Substitutions in a minibinder against a Pseudomonas helix-turn-helix protein

The target is a helix-turn-helix protein from Pseudomonas.

Target sequence: MNDAQRQEREIKRQKAIRAENAPLNSITARTVAKSTQRLILAKRITLEEASLQIGIDRSILDDLFEKNRLSAPSLNKIKAWASGRPFKAL

Starting binder sequence: SLSKEERLLLKDAKKVLRSAQKKGYMPKAIKKAMKLVEKAERTGDQAVFREVMWQYFSILLIVNRHIEAENQ

Predicted structure:
């Protein structure tokens, strides 16, 4: 494998990492924020308790609610929490 | 066992998910899924609600991926 092929593989890998961590589009993020907030209220828990149950930092919830900003990995954790399923991988 | 209404609700939620997977109906898919969550909530059945929530968040992930693909 030559240097050009090695560079191409690394570029693809870095693009995949960036895509995985890219913020959700604003429509999806706002929708997630409304649904997550409604669930937190229905469960009668604090934002701190919610972050612990979801398994994300409190600052990630703050960014979701204040900025409509969230990544897909964080959304997958919210999905598992909201549907009562354990999050795999940890 | 599930009522007729609950079975139809679960069927409709799966149908919206399949449509999002195939076509990516961005605003319509999310809106339909939100209405199904509201209906599931009214049933009072936690198992039905959790299943519809799984479908709903799956749709959100799919719709987001379709928007990202269109922006590239």
């Amino acid at each position: 494998m030559n240097d050009a092929q090695r560079q191409e593989r690394e570029i693809k890998r870095q693009k995949a990492i960036r895509a995985e961590n890219a913020p959700l589009n604003s429509i999806t993020a706002r929708t997630v924020a409304k649904s997550t907030q409604r669930l937190i209220l229905a469960k009668r828990i604090t934002l701190e308790e919610a972050s612990l149950q979801i398994g994300i930092d409190r600052s990630i919830l703050d960014d979701l609610f204040e900025k409509n900003r969230l990544s897909a990995p964080s959304l997958n954790k919210i999905k598992a929490w909201a549907s009562g399923r354990p999050f795999k991988a940890l | 066992s599930l009522s007729k209404e609950e079975r139809l609700l679960l069927k409709d939620a799966k149908k919206v998910l399949r449509s999002a997977q195939k076509k990516g109906y961005m605003p319509k898919a999310i809106k339909k899924a939100m209405k199904l969550v509201e209906k599931a909530e009214r049933t009072g059945d936690q198992a039905v609600f959790r299943e519809v929530m799984w479908q709903y968040f799956s749709i959100l992930l799919i719709v987001n991926r379709h928007i990202e693909a269109e922006n590239q």

None of these binders has been made or assayed; all structures and outcomes are computed.

(1) The binder substitutions W54Y and L61Y together give a predicted loss against the starting design, which remains the incumbent. Y54 keeps the tryptophan's contacts with target K79, S83 and R85. Y61 still meets target L75 but trades N76 for A72, and binder L60 gains target V32. A smaller ring at 54 or a more polar group at 61 may fit less well, but the two effects are not separated.

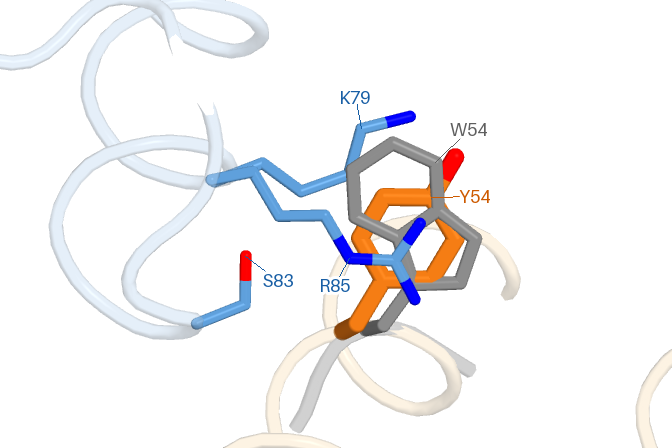
W54Y beside target K79, S83 and R85, with the old side chain gray, the new one orange and target residues blue. Each close-up shows one of several predicted models, with close polar atoms joined by dashes; the text follows the consensus of the predictions, so the two can differ.

(2) With S58K and L60S, the modelled interaction gets much weaker, and no reliable pose emerges. In the incumbent, S58 hydrogen-bonds to target K79 and L60 rests against target T31. Lysine could repel target K79, while serine removes most of the leucine's nonpolar surface.

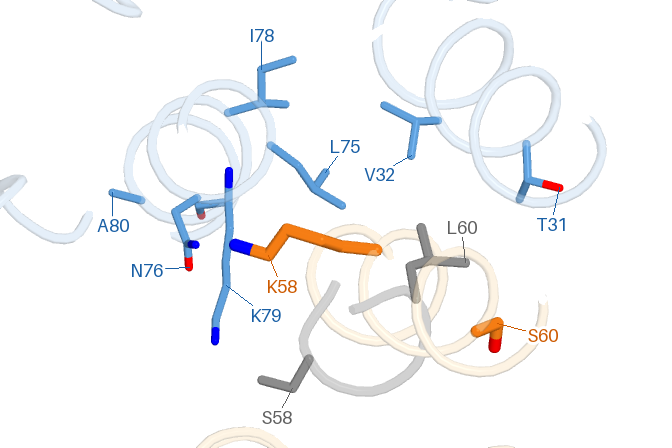
S58K and L60S laid onto the earlier pose, near target T31, V32 and K79.

(3) R50K leaves the modelled interaction essentially unchanged and is not kept. Both arginine and lysine lie against target S83, so either long, basic side chain appears adequate.

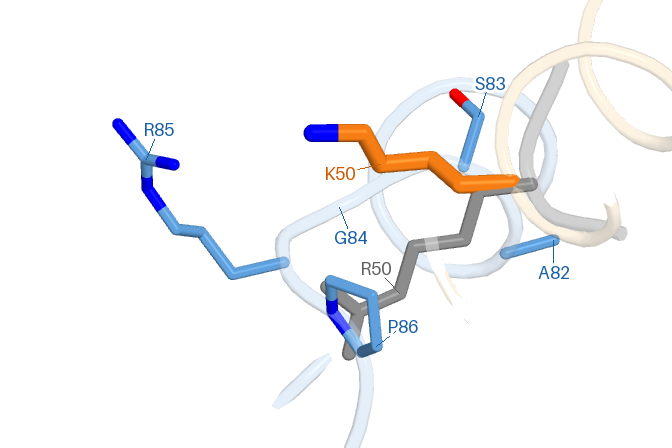
R50K beside target A82, S83 and R85.

(4) F49Y is inferior by the score. Binder F49, on helix 3, packs against target L39, whereas the tyrosine only grazes it. The added hydroxyl may be poorly suited to this nonpolar neighbor.

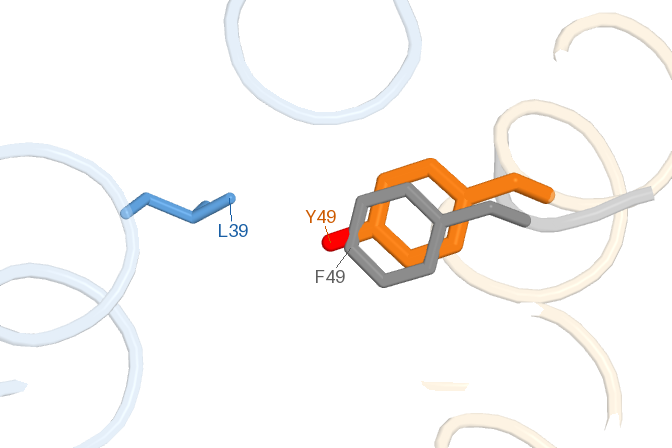
F49Y beside target L39.

(5) Combining F57L, L61M and N64E brings a large predicted loss, with no dependable placement of the binder. The incumbent's F57 covers target L75, I78, K79 and A82, and its L61 meets target L75 and N76. Its N64 touches target L24 and T28 and hydrogen-bonds to both the backbone and side chain of target N25. Reduced hydrophobic packing could be responsible, as could replacing an amide that donates hydrogen bonds with a carboxylate that cannot.

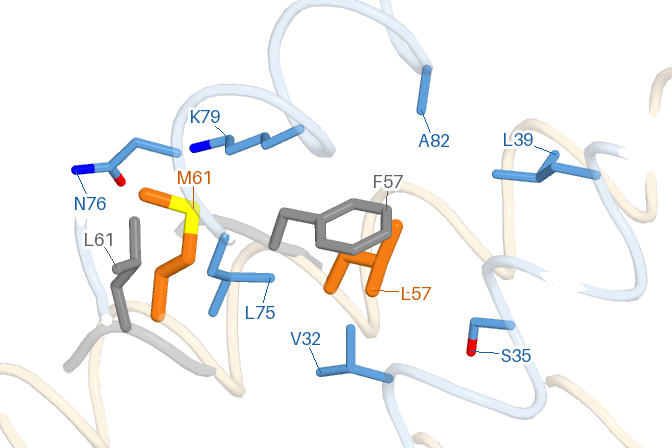
F57L and L61M near target V32, L75, N76 and K79.

(6) S19K, D45N and R50K yield a predicted gain, and this variant becomes the incumbent. Binder positions 19, on helix 1, and 45, in a loop, make no persistent target contact before or after, and position 50 stays against target S83. The contacts therefore do not explain the gain. Since R50K alone is neutral, the other substitutions or the combination presumably matter.

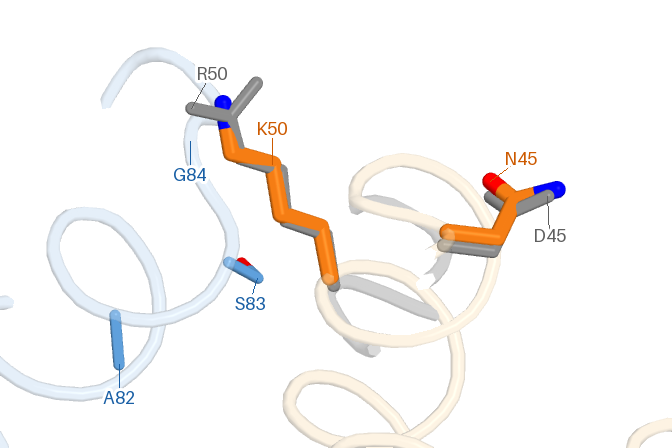
R50K and D45N with target A82, S83 and G84.

(7) K23Q makes little difference by the score, so the incumbent stands. Neither side chain at this helix 1 position steadily engages the target, which may be why the charge is dispensable.

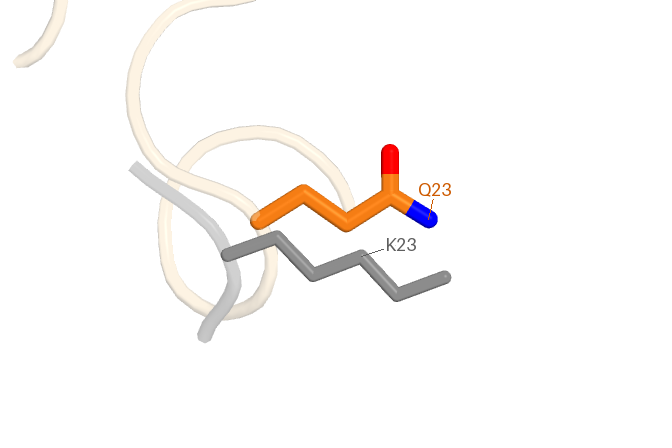
K23Q, with no target residue near enough to be drawn.

(8) With M53F, the modelled interaction gets stronger, and the substitution is carried forward. Methionine packs against target L39 and A82, yet phenylalanine only brushes target K79, A82 and S83. The new contacts arise on binder helix 1: E5 forms a salt bridge with target R38 and touches target A42, while L8 also meets target R38. Binder Y56 loses its packing against target S35. The rigid ring may act indirectly, seating helix 1 more closely.

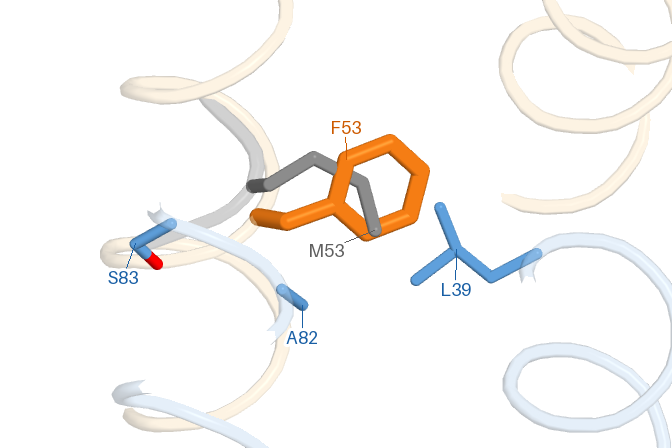
M53F beside target L39, A82 and S83.

(9) The variant bearing L9E, L60S and E68Y is far inferior by the score and has no trustworthy pose. In the incumbent, L9 lies against target S35, R38 and L39, L60 meets target T31, and E68 hardly reaches target N25. Partly burying a charge at 9 or shortening the side chain at 60 could each be costly.

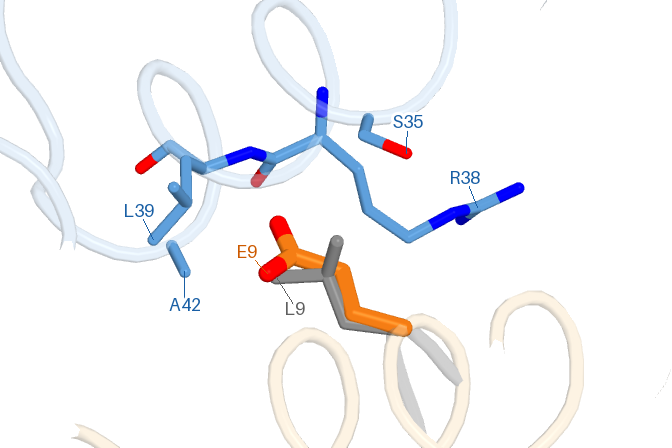
L9E laid onto the earlier pose, near target S35, R38, L39 and A42.

(10) L61D alone causes a large predicted loss. Leucine contacts target A72 and L75; aspartate retains only L75, and binder W54 loses a backbone hydrogen bond to target S83. A carboxylate beside these nonpolar residues probably sheds water without finding a compensating partner.

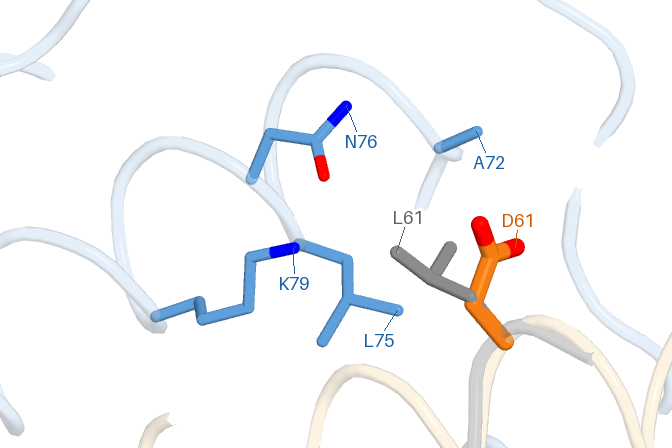
L61D beside target A72, L75, N76 and K79.

(11) F49W, F57W and L60E make the modelled interaction much weaker, leaving the pose uncertain. The incumbent's F49 touches target L39, its L60 touches target T31, and its F57 sits among target V32, S35, L75, I78, K79 and A82. Tryptophan may be too bulky for so enclosed a site, though the larger ring at 49 or the charge at 60 could also contribute.

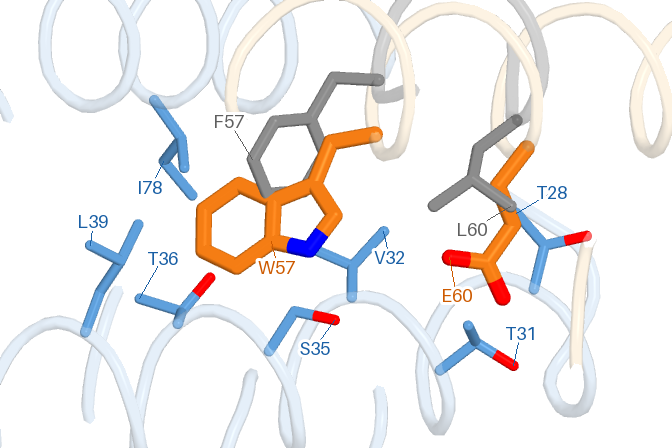
F57W and L60E laid onto the earlier pose, near target T31, V32, S35 and I78.

(12) E6F, F53Y and L61A produce a steep predicted loss, and the binder cannot be placed with confidence. In the incumbent, E6 only skims target A42, and F53 likewise makes marginal contacts. Trimming binder L61 away from target A72 and L75 is thus a plausible cause, although it is not isolated.

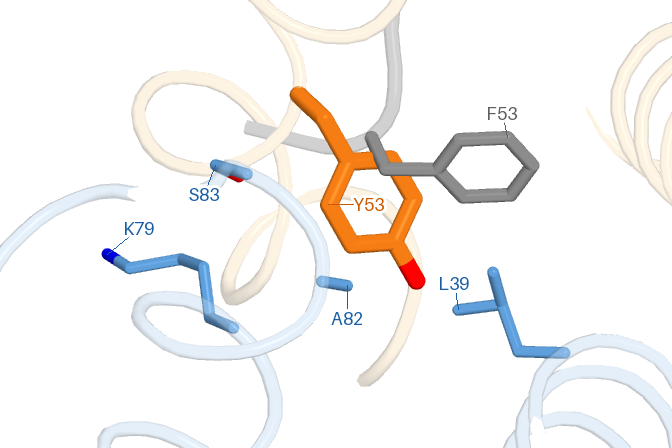
F53Y laid onto the earlier pose, near target L39, K79, A82 and S83.

(13) L9W is about level with the incumbent by the score and is not adopted. Tryptophan keeps the packing against target R38 and L39 and hydrogen-bonds to the backbone of target S35. Binder F53 gains target L39 and S83, and binder E5 switches its salt bridge from target R38 to R44. However, binder L8 and F49 lose target R38 and L39, respectively, so the changes appear to cancel.

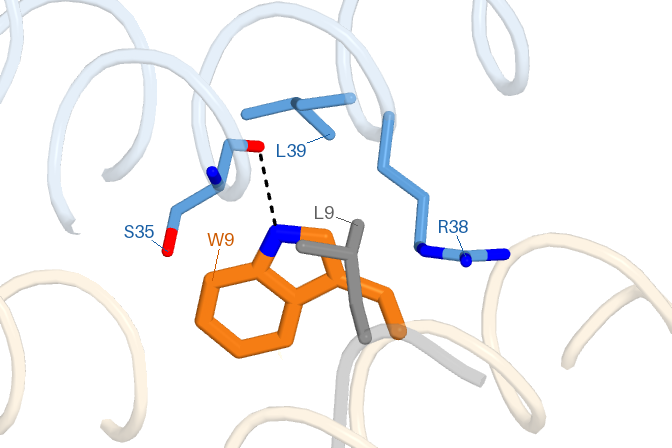
L9W beside target S35, R38 and L39.

(14) The pair L9I and M26V is superior by the score, and both enter the incumbent. Isoleucine preserves the contacts with target S35, R38 and L39, while binder loop position 26 has no lasting target contact in either form. Binder E5, E6 and F53 gain packing against target R38, A42 and L39, respectively. In exchange, binder F49 leaves target L39, binder F57 leaves target A82, and binder Y56 loses its hydrogen bond to target S35. Either β-branched residue might adjust how the helices sit.

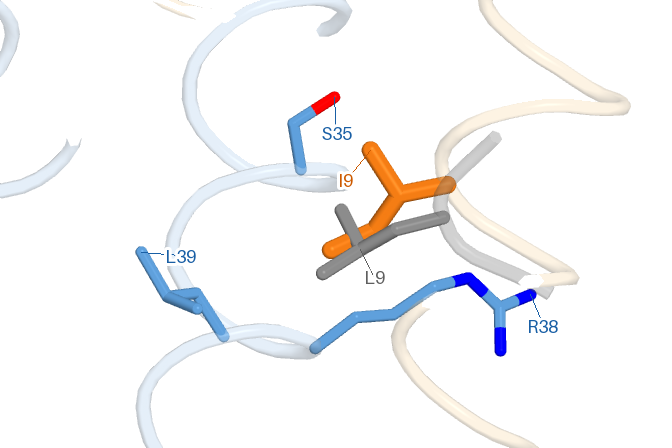
L9I beside target S35, R38 and L39.

(15) Under D12E and F53D, the modelled interaction becomes far weaker, with no credible pose. The incumbent's D12 forms salt bridges with target K34 and R38, and its F53 lies against target S35, L39 and A82. Aspartate at 53 brings charge to a largely nonpolar patch, while the longer glutamate at 12 might misalign the salt bridges.

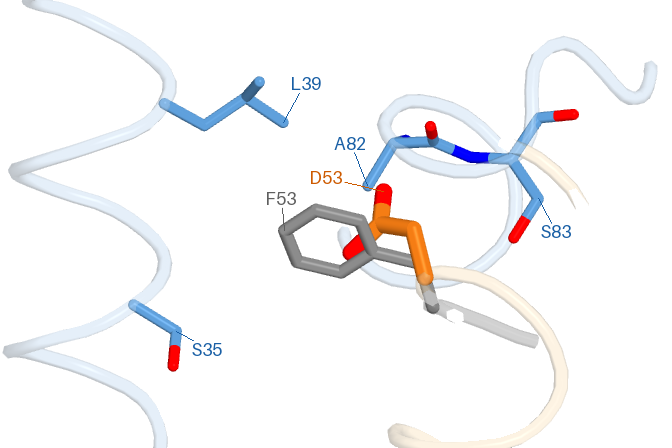
F53D laid onto the earlier pose, near target S35, L39 and A82.

(16) E51D by itself gives a large predicted loss, and no reliable complex is obtained. Binder E51 forms a salt bridge with target R85. Aspartate has the same charge but is one methylene shorter, suggesting that reach matters, although one contact hardly explains so large an effect.

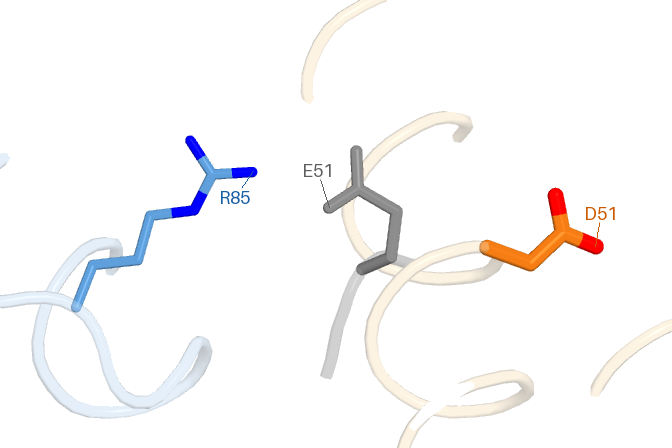
E51D laid onto the earlier pose, beside target R85.

(17) D12N, F53R and S58D together are greatly inferior by the score, and the pose is unresolved. Asparagine removes the charge that pairs with target K34 and R38, and arginine puts a charge where phenylalanine meets target L39 and A82. Aspartate at 58 could in principle pair with target K79, the serine's hydrogen-bond partner, but no benefit is evident in this combination.

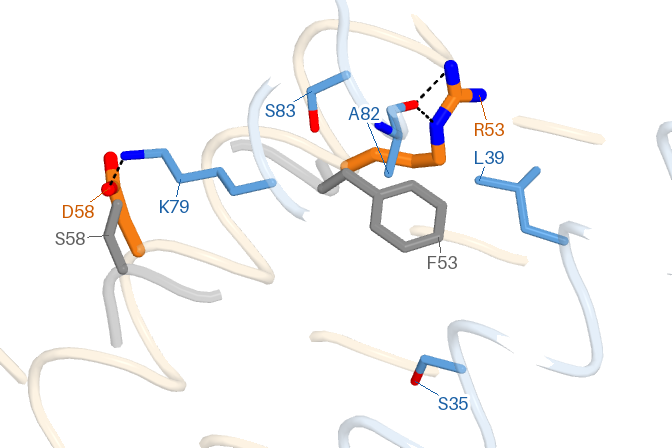
F53R and S58D near target L39, K79 and A82.

(18) F53Y, W54D and Y56Q lead to a heavy predicted loss and a shifted pose. D54 gives up the tryptophan's contacts with target K79, S83 and R85 and scarcely reaches target F87. Y53 lies against target L39 and F87, and Q56 hydrogen-bonds to target S35. Binder F57 and L60 gain packing, but helix 1 loses contacts with target A42 and S35. Removal of the broad indole surface may drive the shift, though it is not tested alone.

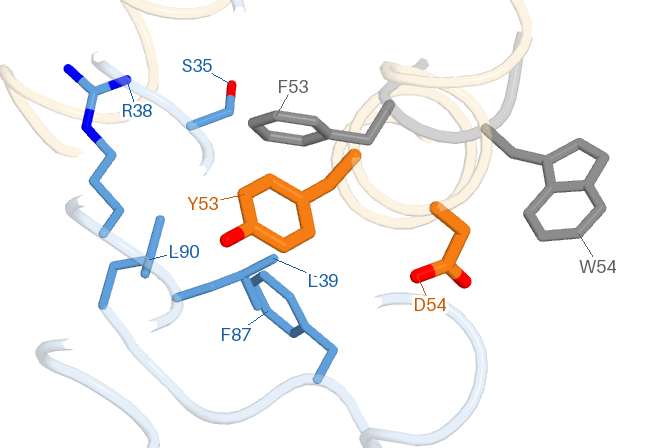
F53Y and W54D near target L39 and F87, with the old binder laid onto the new pose.

The best design overall is variant 14, which carries L9I, S19K, M26V, D45N, R50K and M53F. It is far superior to the start by the score, and its interface is predicted with confidence.

Final binder sequence: SLSKEERLILKDAKKVLRKAQKKGYVPKAIKKAMKLVEKAERTGNQAVFKEVFWQYFSILLIVNRHIEAENQ

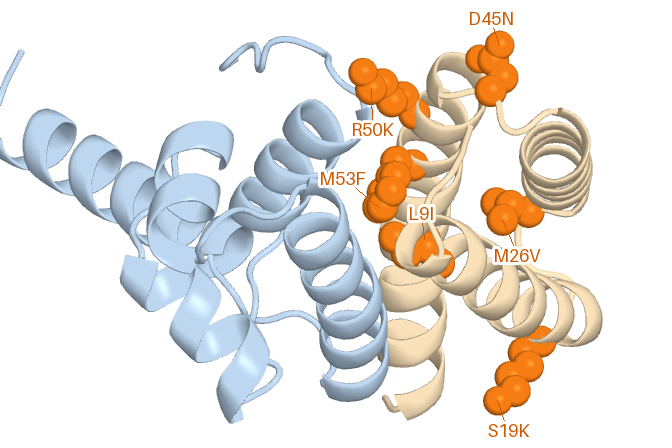
The final complex, with the target pale blue, the binder pale orange and side chains that differ from the start as orange spheres.

The predictions favor a hydrophobic face on binder helix 3: phenylalanine at 53 against target L39 and A82, tryptophan at 54 across target K79, S83 and R85, phenylalanine at 57 among target V32, L75 and I78, and leucines at 60 and 61 against target T31 and L75, respectively. Polar binder residues border this face, with E51 reaching target R85, S58 bonding to target K79 and N64 bonding to target N25. On helix 1, the models favor a nonpolar residue at 9, where size is flexible, and retain aspartate at 12 opposite target K34 and R38. Binder position 50 accepts lysine or arginine.

Single substitutions argue against aspartate at binder positions 51 and 61 and tyrosine at 49. Less certainly, because the substitutions come in groups, the predictions also disfavor charge at 9, 53, 54, 58 or 60, small side chains at 60 or 61, and a change of size at 57.